Mutational analysis of a minibinder against a DUF4279 protein

The target, a DUF4279 domain-containing protein from Flavobacteriales (possibly one domain of it): MFQIGAKNTAKINFMMNIQRENGIDEVNCAFRMLNMSLDQFVEIQHSMVSLDLDFEMNEEYRNIIIDMNHKEDVNTIIQLCKKFNIKKGNIYCSIISSYDNGGFRLPSYIMYLIKEMQEIELDFSFVVC

The starting binder, of 81 residues: MSLKPFDSFAFWVRVPPEALLSLLASSGTSINALVSAGGDVYVATVTAESDDDDDDEEVTIRFRRLPADSEEARRLLRRAR

Folding the sequences together gives this model.
């Protein structure tokens, strides 16, 4: 079962009416480790200092959010997950579209991540302007 | 020609792990959802496809608008209540 939410935002001026047949308009993808135990959060935090990743951390909720821009980011994420025996994850794709219809295909490196991990939740967030 | 500013909207679709696994296990299947935003109805569809020549699965999400004044949109909204 999946969940759906929707909201209107204040007017956003979107300066482009570029038609793409079945392409991705603009996508930002991240891997998220949510609500970890304190011990796990601290251990992963220490290990991540030396990794070549773009990430943010939230200490209050013990969340780590790692940008996925290329295949190498995904390979690093997989090794991190193996090291700490992380089997669950969330993939968040933020999509911006200038049309009231559209679509995108998940990049192959993200499909590779989904196949390597056992419990992946997949979130799509859309802004249509 | 000019760009026309429009009311923007945002929505989200979440695929839980069990639904994602089920989707990937049954190539050619899809999940459809109705989303109400900005006075219109949208259909969001998540599909998994595989190429007959290889086992690479692709996950695609698509959305399209059904204008709120259409007969199809009115029927769908009444059913969803």
């Amino acid at each position: 079962m999946f969940q759906i939410g929707a909201k209107n935002t204040a007017k956003i001026n979107f300066m482009m009416n570029i038609q793409r047949e079945n392409g991705i308009d603009e996508v930002n993808c991240a891997f998220r480790m949510l609500n970890m135990s304190l011990d796990q959060f601290v251990e992963i935090q220490h290990s991540m200092v030396s990794l070549d990743l773009d990430f943010e951390m939230n200490e209050e909720y013990r969340n780590i959010i790692i940008d996925m821009n290329h295949k190498e980011d995904v390979n690093t994420i997989i090794q991190l997950c193996k090291k700490f025996n992380i089997k669950k994850g969330n993939i968040y794709c933020s999509i911006i579209s200038s049309y009231d219809n559209g679509g995108f295909r998940l990049p192959s490196y993200i499909m590779y991540l989904i196949k390597e991990m056992q419990e992946i939740e997949l979130d799509f967030s859309f802004v249509v302007c | 020609m000019s760009l026309k500013p429009f009311d923007s909207f945002a929505f989200w679709v979440r695929v839980p792990p069990e639904a994602l696994l089920s989707l990937l296990a049954s190539s050619g299947t899809s999940i459809n959802a109705l989303v109400s935003a900005g006075g219109d109805v949208y259909v969001a569809t998540v599909t998994a496809e595989s190429d007959d020549d290889d086992d690479d699965e692709e996950v695609t999400i698509r959305f399209r608008r059904l204008p709120a004044d259409s007969e199809e949109a009115r029927r769908l909204l009444r059913r969803a209540r």

In the starting model, the binder's first strand paired with target residues L122–V128, and its fourth strand with target G102–L106. Its first helix lay near target I114 and I120, and several binder residues met the target's N-terminal segment. All structures and effects on binding described here were computed rather than measured, and may be mistaken.

Each mutant was built from the running best, initially the starting binder, and compared with it. Residues belong to the binder unless labelled as the target's.

1. The first mutant combined A10→F, L24→V, I61→V and R65→Y. A10 had touched target V127, L24 had grazed the target helix, I61 had rested against target F104, F124 and F126, and R65 had formed a salt bridge with target D100. The combination was predicted to be damaging and was discarded. V61 no longer reached target F126, and Y65 traded the salt bridge for contact with target V128. These changes did not single out a cause.

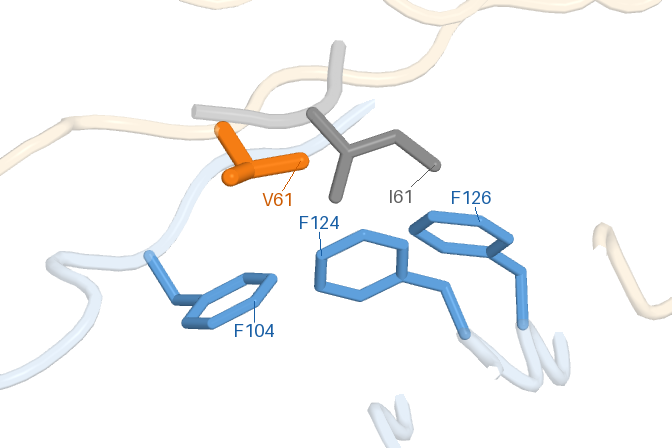
I61→V beside target F104, F124 and F126, with the old side chain gray, the new one orange and target residues blue. Each close-up shows one of several predicted models, with close polar atoms joined by dashes; some don't hold up in repeat predictions, and the text doesn't count them.

2. P5→E, P17→I, A33→V and D55→Y came next. P17 had lain along target E119–E121 and A33 against target F2 and I4; D55 had brushed target K115, and P5 had no lasting contact. The predicted effect was severely damaging. I17 retained only target I120, V33 lost its partners, and L20 separated from target I120. Poorer seating of the binder's helix may have contributed.

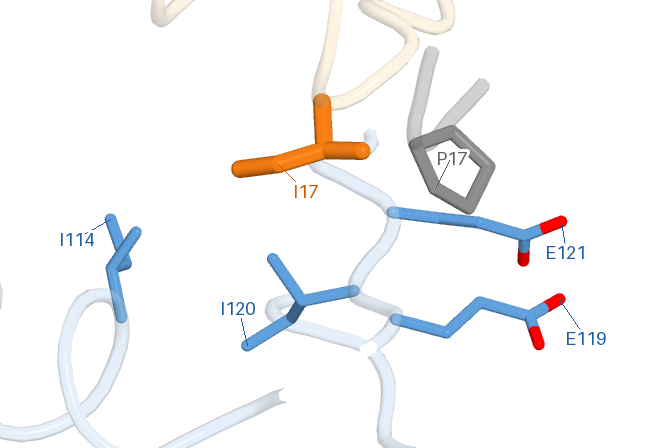
P17→I with target I114, E119, I120 and E121.

3. This mutant carried D7→N, V13→F, L34→A and T60→S. V13 had touched target F2 and paired its backbone with target F124. L34 and T60 had made only glancing contacts, and D7 none that persisted. The set was predicted to be tolerated, with no clear gain, and was not kept. F13 preserved the pairing and turned to target F124 and F126, perhaps offsetting the binder's lost contacts with target F2.

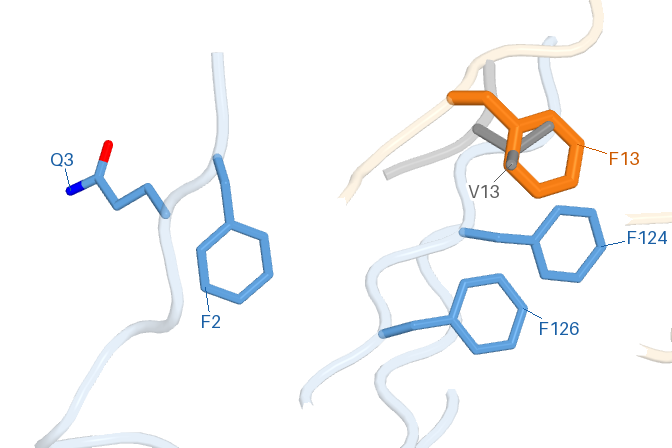
V13→F with target F2, Q3, F124 and F126.

4. D7→E, L20→Q, L21→I and E57→D were introduced together. L20 had nestled among target I114, I120 and L122, whereas L21 and E57 were marginal and D7 lay clear of the target. The mutations were predicted to be severely damaging, and the complex could not be modelled reliably. A polar glutamine in a hydrophobic patch was the likeliest cause, although it was not tested alone.

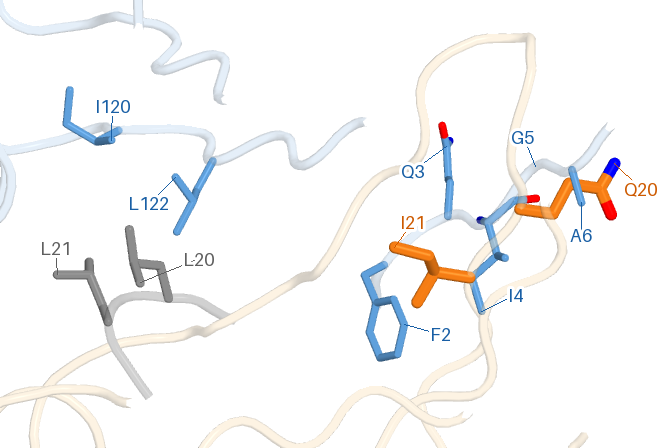
L20→Q and L21→I, overlaid on the earlier pose, with target residues including I120 and L122.

5. A10→I, F11→M, R14→M and F63→K altered both pairing strands. A10 had touched target V127, F11 target A6 and F126, and F63 a broad surface including target F126 and V128. R14 had formed salt bridges with target E121 and D123. This mutant was predicted to be heavily damaging, with no credible binding geometry. Removing aromatic rings and a complementary charge, while putting lysine against nonpolar residues, offered several possible explanations.

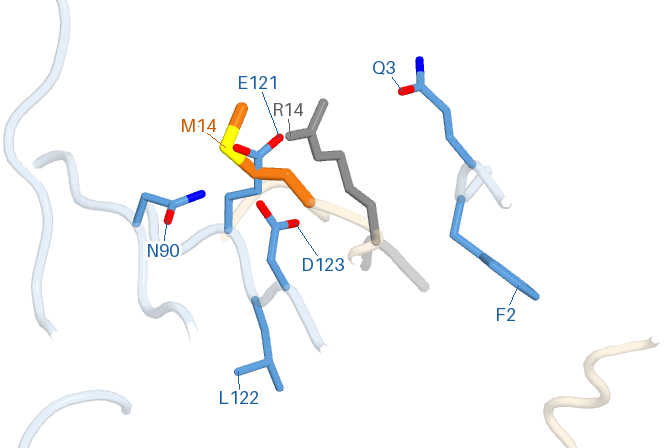
R14→M, overlaid on the earlier pose, near target Q3, E121 and D123.

6. The next mutations were S8→H, V35→I, V59→S and R62→L. The original residues had touched, respectively, target C129, I4, L106 with M111, and G103. Together they were predicted to be strongly damaging. The binder moved, and I61 and F63 lost target F126 and V128, respectively. S59 kept its backbone hydrogen bond and its neighbours, but a hydroxyl probably suited that nonpolar setting poorly.

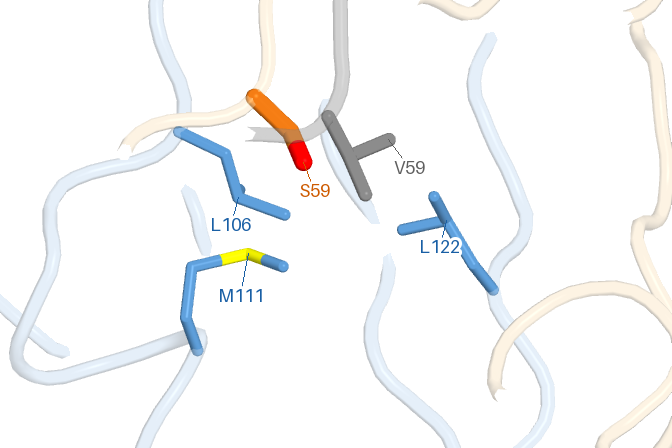
V59→S with target L106, M111 and L122.

7. R65→F alone replaced the arginine that had paired with target D100 through both its backbone and its charge. It was predicted to be tolerated, leaving the running best unchanged. In a somewhat different pose, F65 kept the backbone bond and lay against target D100 and V128. The salt bridge thus appeared dispensable, so its loss was unlikely to explain mutant 1 by itself.

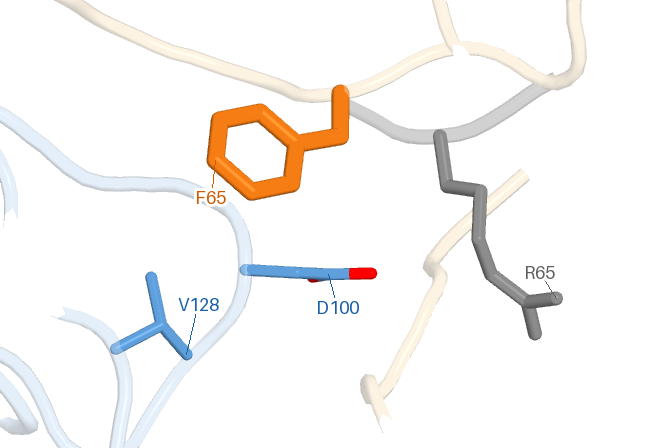
R65→F with target D100 and V128, the old binder superposed on the new pose.

8. R14→Q, A33→G, D56→R and I61→P were combined. R14 had engaged target E121 and D123, A33 target F2 and I4, and D56, faintly, target K115. I61 had supplied aromatic contacts and a backbone bond to target F104. The prediction was severely damaging, and no dependable complex emerged. Proline lacks an amide hydrogen and fits poorly within a β-strand, so it may have broken the pairing.

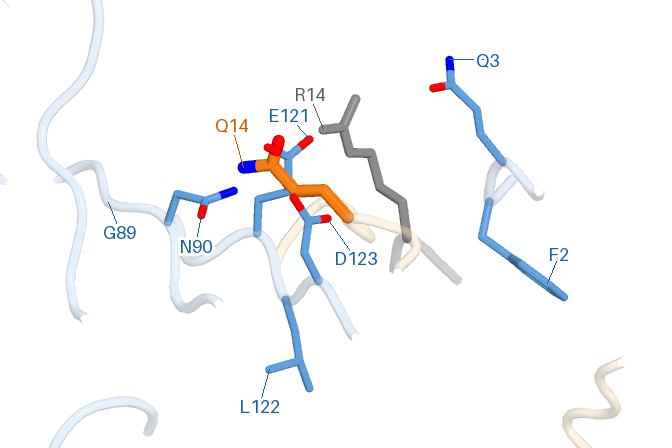
R14→Q, overlaid on the earlier pose, near target Q3, E121 and D123.

9. This mutant contained R14→K, L24→E, A37→V and F63→M. R14 had held the target's acidic pair, and F63 had spanned target S97, D100–G102, F126 and V128. L24 and A37 had only skimmed the target. The set was predicted to be damaging. K14 retained the salt bridges and E24 reached target K115, but M63 covered less of the target loop, and R65 lost its backbone bond to target D100. Methionine may have filled the space less well than a ring.

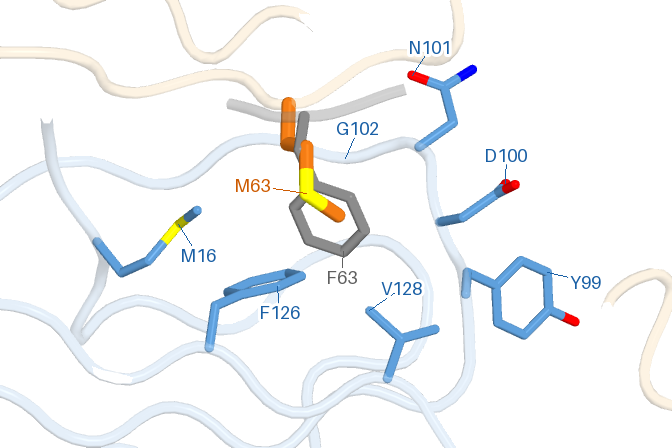
F63→M with target D100, N101, G102, F126 and V128.

10. Y42→L changed a third-strand tyrosine that had leaned against target D100. This single mutation was predicted to be advantageous and gave a new running best. L42 itself made no lasting target contact. Instead the binder repositioned, bringing F6 and F9 against target D100 while I31 and A33 left target F2. Removing the bulky ring may have let the target loop settle against these phenylalanines.

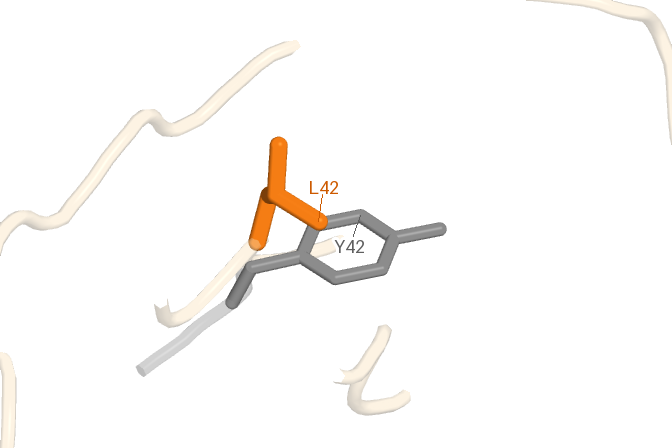
Y42→L, with the old binder superposed on the new pose and no target residue near enough to draw.

11. I61→L, made in the new background, rearranged the side chain that had met target F104, F124 and F126. Modest as it was chemically, it was predicted to be damaging. The binder shifted, and L61 kept the backbone bond but touched only target F124 with its side chain. A new salt bridge from E57 to target K115 did not compensate. Branching at the β-carbon probably suited this strand position better.

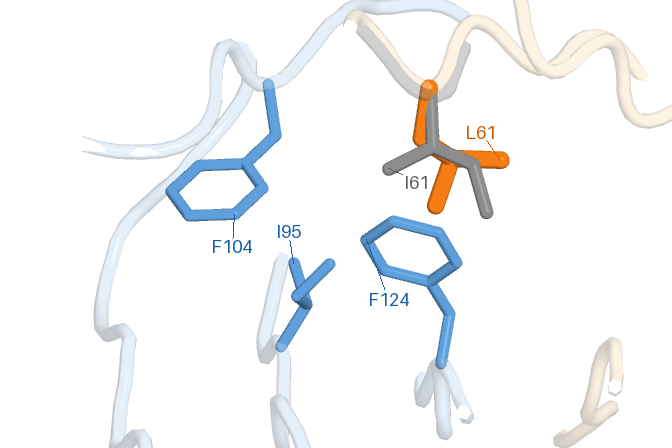
I61→L with target I95, F104 and F124, the old binder superposed on the new pose.

12. E58→Y replaced a glutamate that had formed a salt bridge with target R105. The mutation was predicted to be tolerated but was not adopted. Y58 still lay against the arginine in an adjusted pose, suggesting that contact with an aromatic ring could stand in for the charge pair.

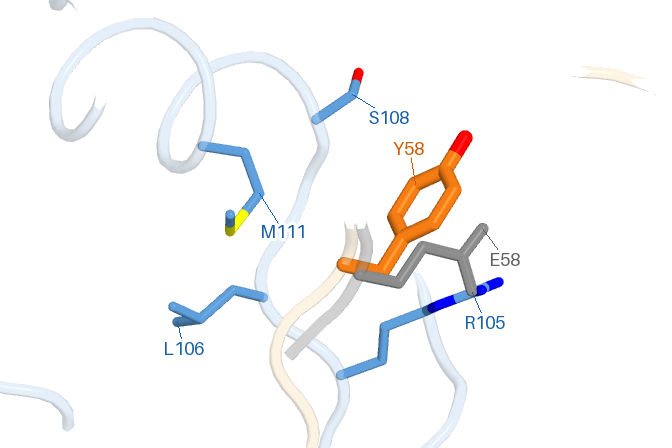
E58→Y with target R105, L106, S108 and M111, the old binder superposed on the new pose.

13. L20→S shortened the helix residue seated among target I114, I120 and L122. On its own it was predicted to be severely damaging, leaving the binder without a trustworthy placement. Serine was presumably too small and polar to cover this patch, which strengthened the suspicion against L20→Q in mutant 4.

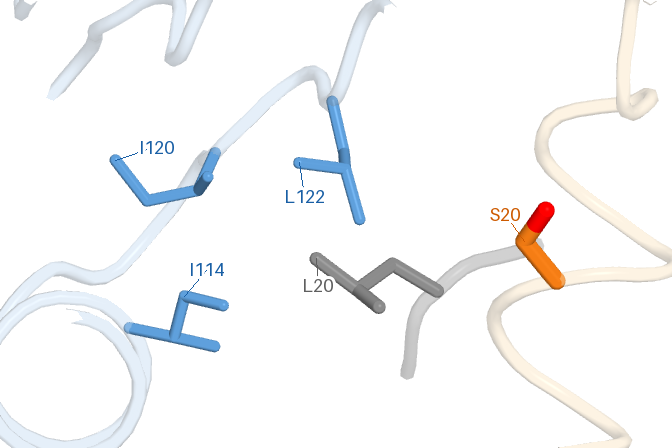
L20→S, overlaid on the earlier pose, with target I114, I120 and L122.

14. R14→H, P17→Y, R62→Y and R65→K were tested together. R14 had bridged to target E121 and D123, P17 had followed target E119–E121, R62 had made light contacts, and R65 had bonded to the backbone of target D100. The mutant was predicted to be tolerated, and the running best stood. H14 hydrogen-bonded to target D123, Y17 touched only target E119, and K65 largely withdrew. A hydrogen bond at position 14 apparently sufficed in this combination.

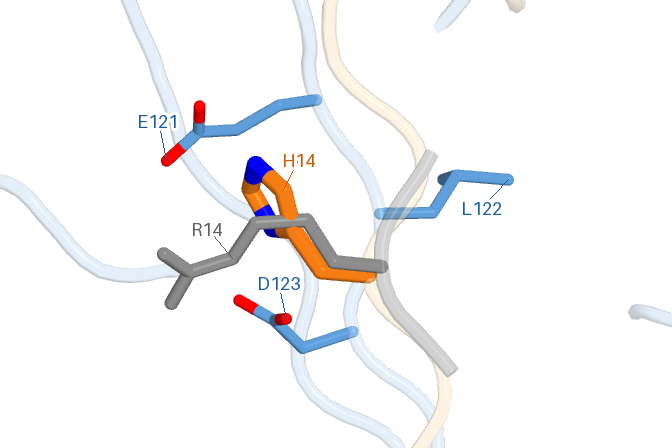
R14→H with target E121, L122 and D123, the old binder superposed on the new pose.

15. P5→V, I31→L, S36→E and I61→V followed. Only I61 had been in steady contact, with target F104, F124 and F126. The combination was predicted to be advantageous, and all four mutations were carried forward. V61, still β-branched, retained those partners. As the binder shifted, L31 reached target F2, A44 target F126 and F63 target I24. No mutation could be credited alone, but I61→V, also present in mutant 1, evidently depended on its company.

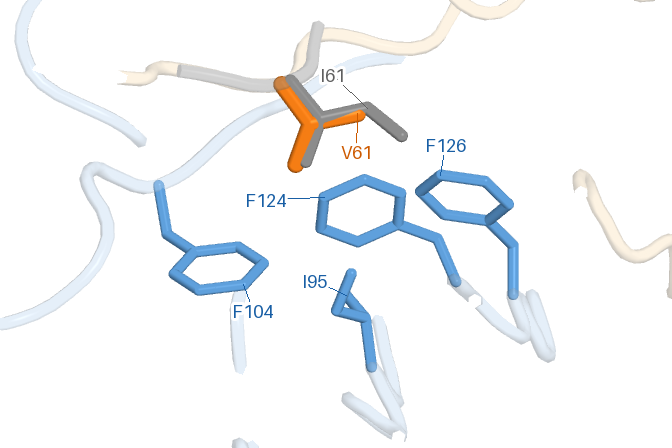
I61→V with target I95, F104, F124 and F126, the old binder superposed on the new pose.

16. S8→P, A19→E, A44→V and V46→L were added to that design. S8 had touched target C129 and A19 had grazed target F2, while A44 and V46 had faced target F126 and F124, respectively. Predicted to be advantageous, this mutant became the running best. P8, V44 and L46 kept their partners, V13 regained target F124, and L21 met target Q118, although some contacts were lost, including V61 with target F126. The larger third-strand side chains may have filled the space beside the target's rings more snugly.

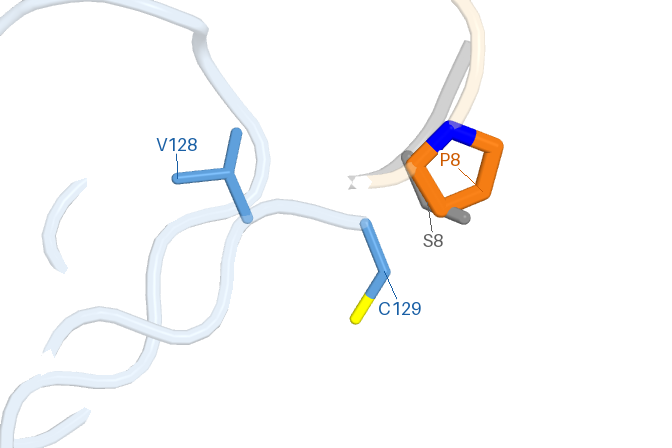
S8→P with target V128 and C129.

17. F11→M, L20→Q, R64→P and R65→M were then combined. F11 had rested on target F126 and L20 on target I114, E121 and L122; R64 had brushed the target loop, and R65 had formed a salt bridge with target D100. The outcome was predicted to be severely damaging, with no reliable complex. Position 20 had again become polar, although the lost ring or the strand proline could also have contributed.

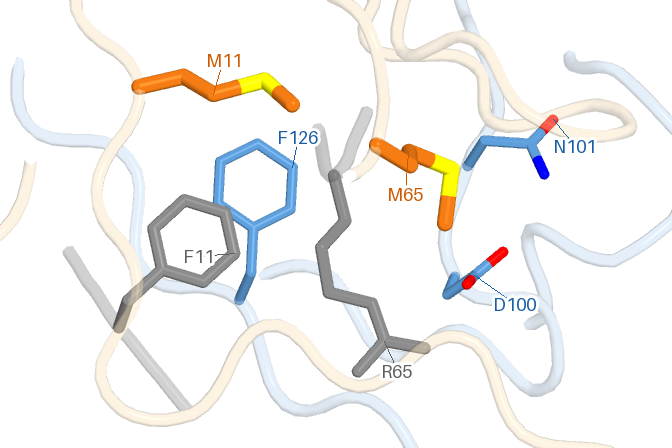
F11→M and R65→M, overlaid on the earlier pose, with target D100, N101 and F126.

The best design overall was mutant 16, predicted to bind far better than the start through a confidently modelled interface. It carried P5→V, S8→P, A19→E, I31→L, S36→E, Y42→L, A44→V, V46→L and I61→V.

Its sequence: MSLKVFDPFAFWVRVPPEELLSLLASSGTSLNALVEAGGDVLVVTLTAESDDDDDDEEVTVRFRRLPADSEEARRLLRRAR

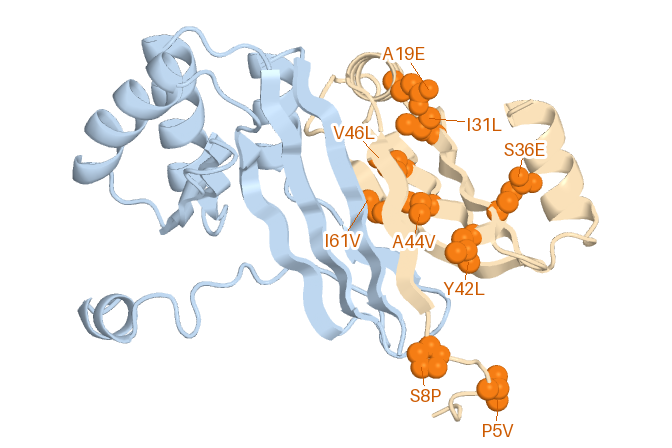
The final complex, with the target pale blue, the binder pale orange and side chains that differ from the start as orange spheres.

The predictions favored a binder that paired its backbone with both target strand edges, through positions 9, 11, 13 and 15 on one side and 59, 61 and 63 on the other, and covered the nonpolar surface between them. That meant a β-branched residue at 61 against target F104 and F124, and leucine at 20 against target I114 and L122. Evidence from combined mutations also supported phenylalanine at 11 and 63, valine at 59, and valine and leucine at 44 and 46. Leucine was preferred to tyrosine at 42, leaving F6 and F9 to meet target D100.

Charge mattered less in the models. Position 14 suited a side chain able to form a salt bridge or hydrogen bond with target D123, while the salt bridges at 58 and 65 were individually replaceable, and the final design made no steady contact with the target's N-terminal segment. The predictions argued most directly against a polar residue at 20 and leucine at 61, and more tentatively against polar residues at 59 and 63 or proline within the fourth strand.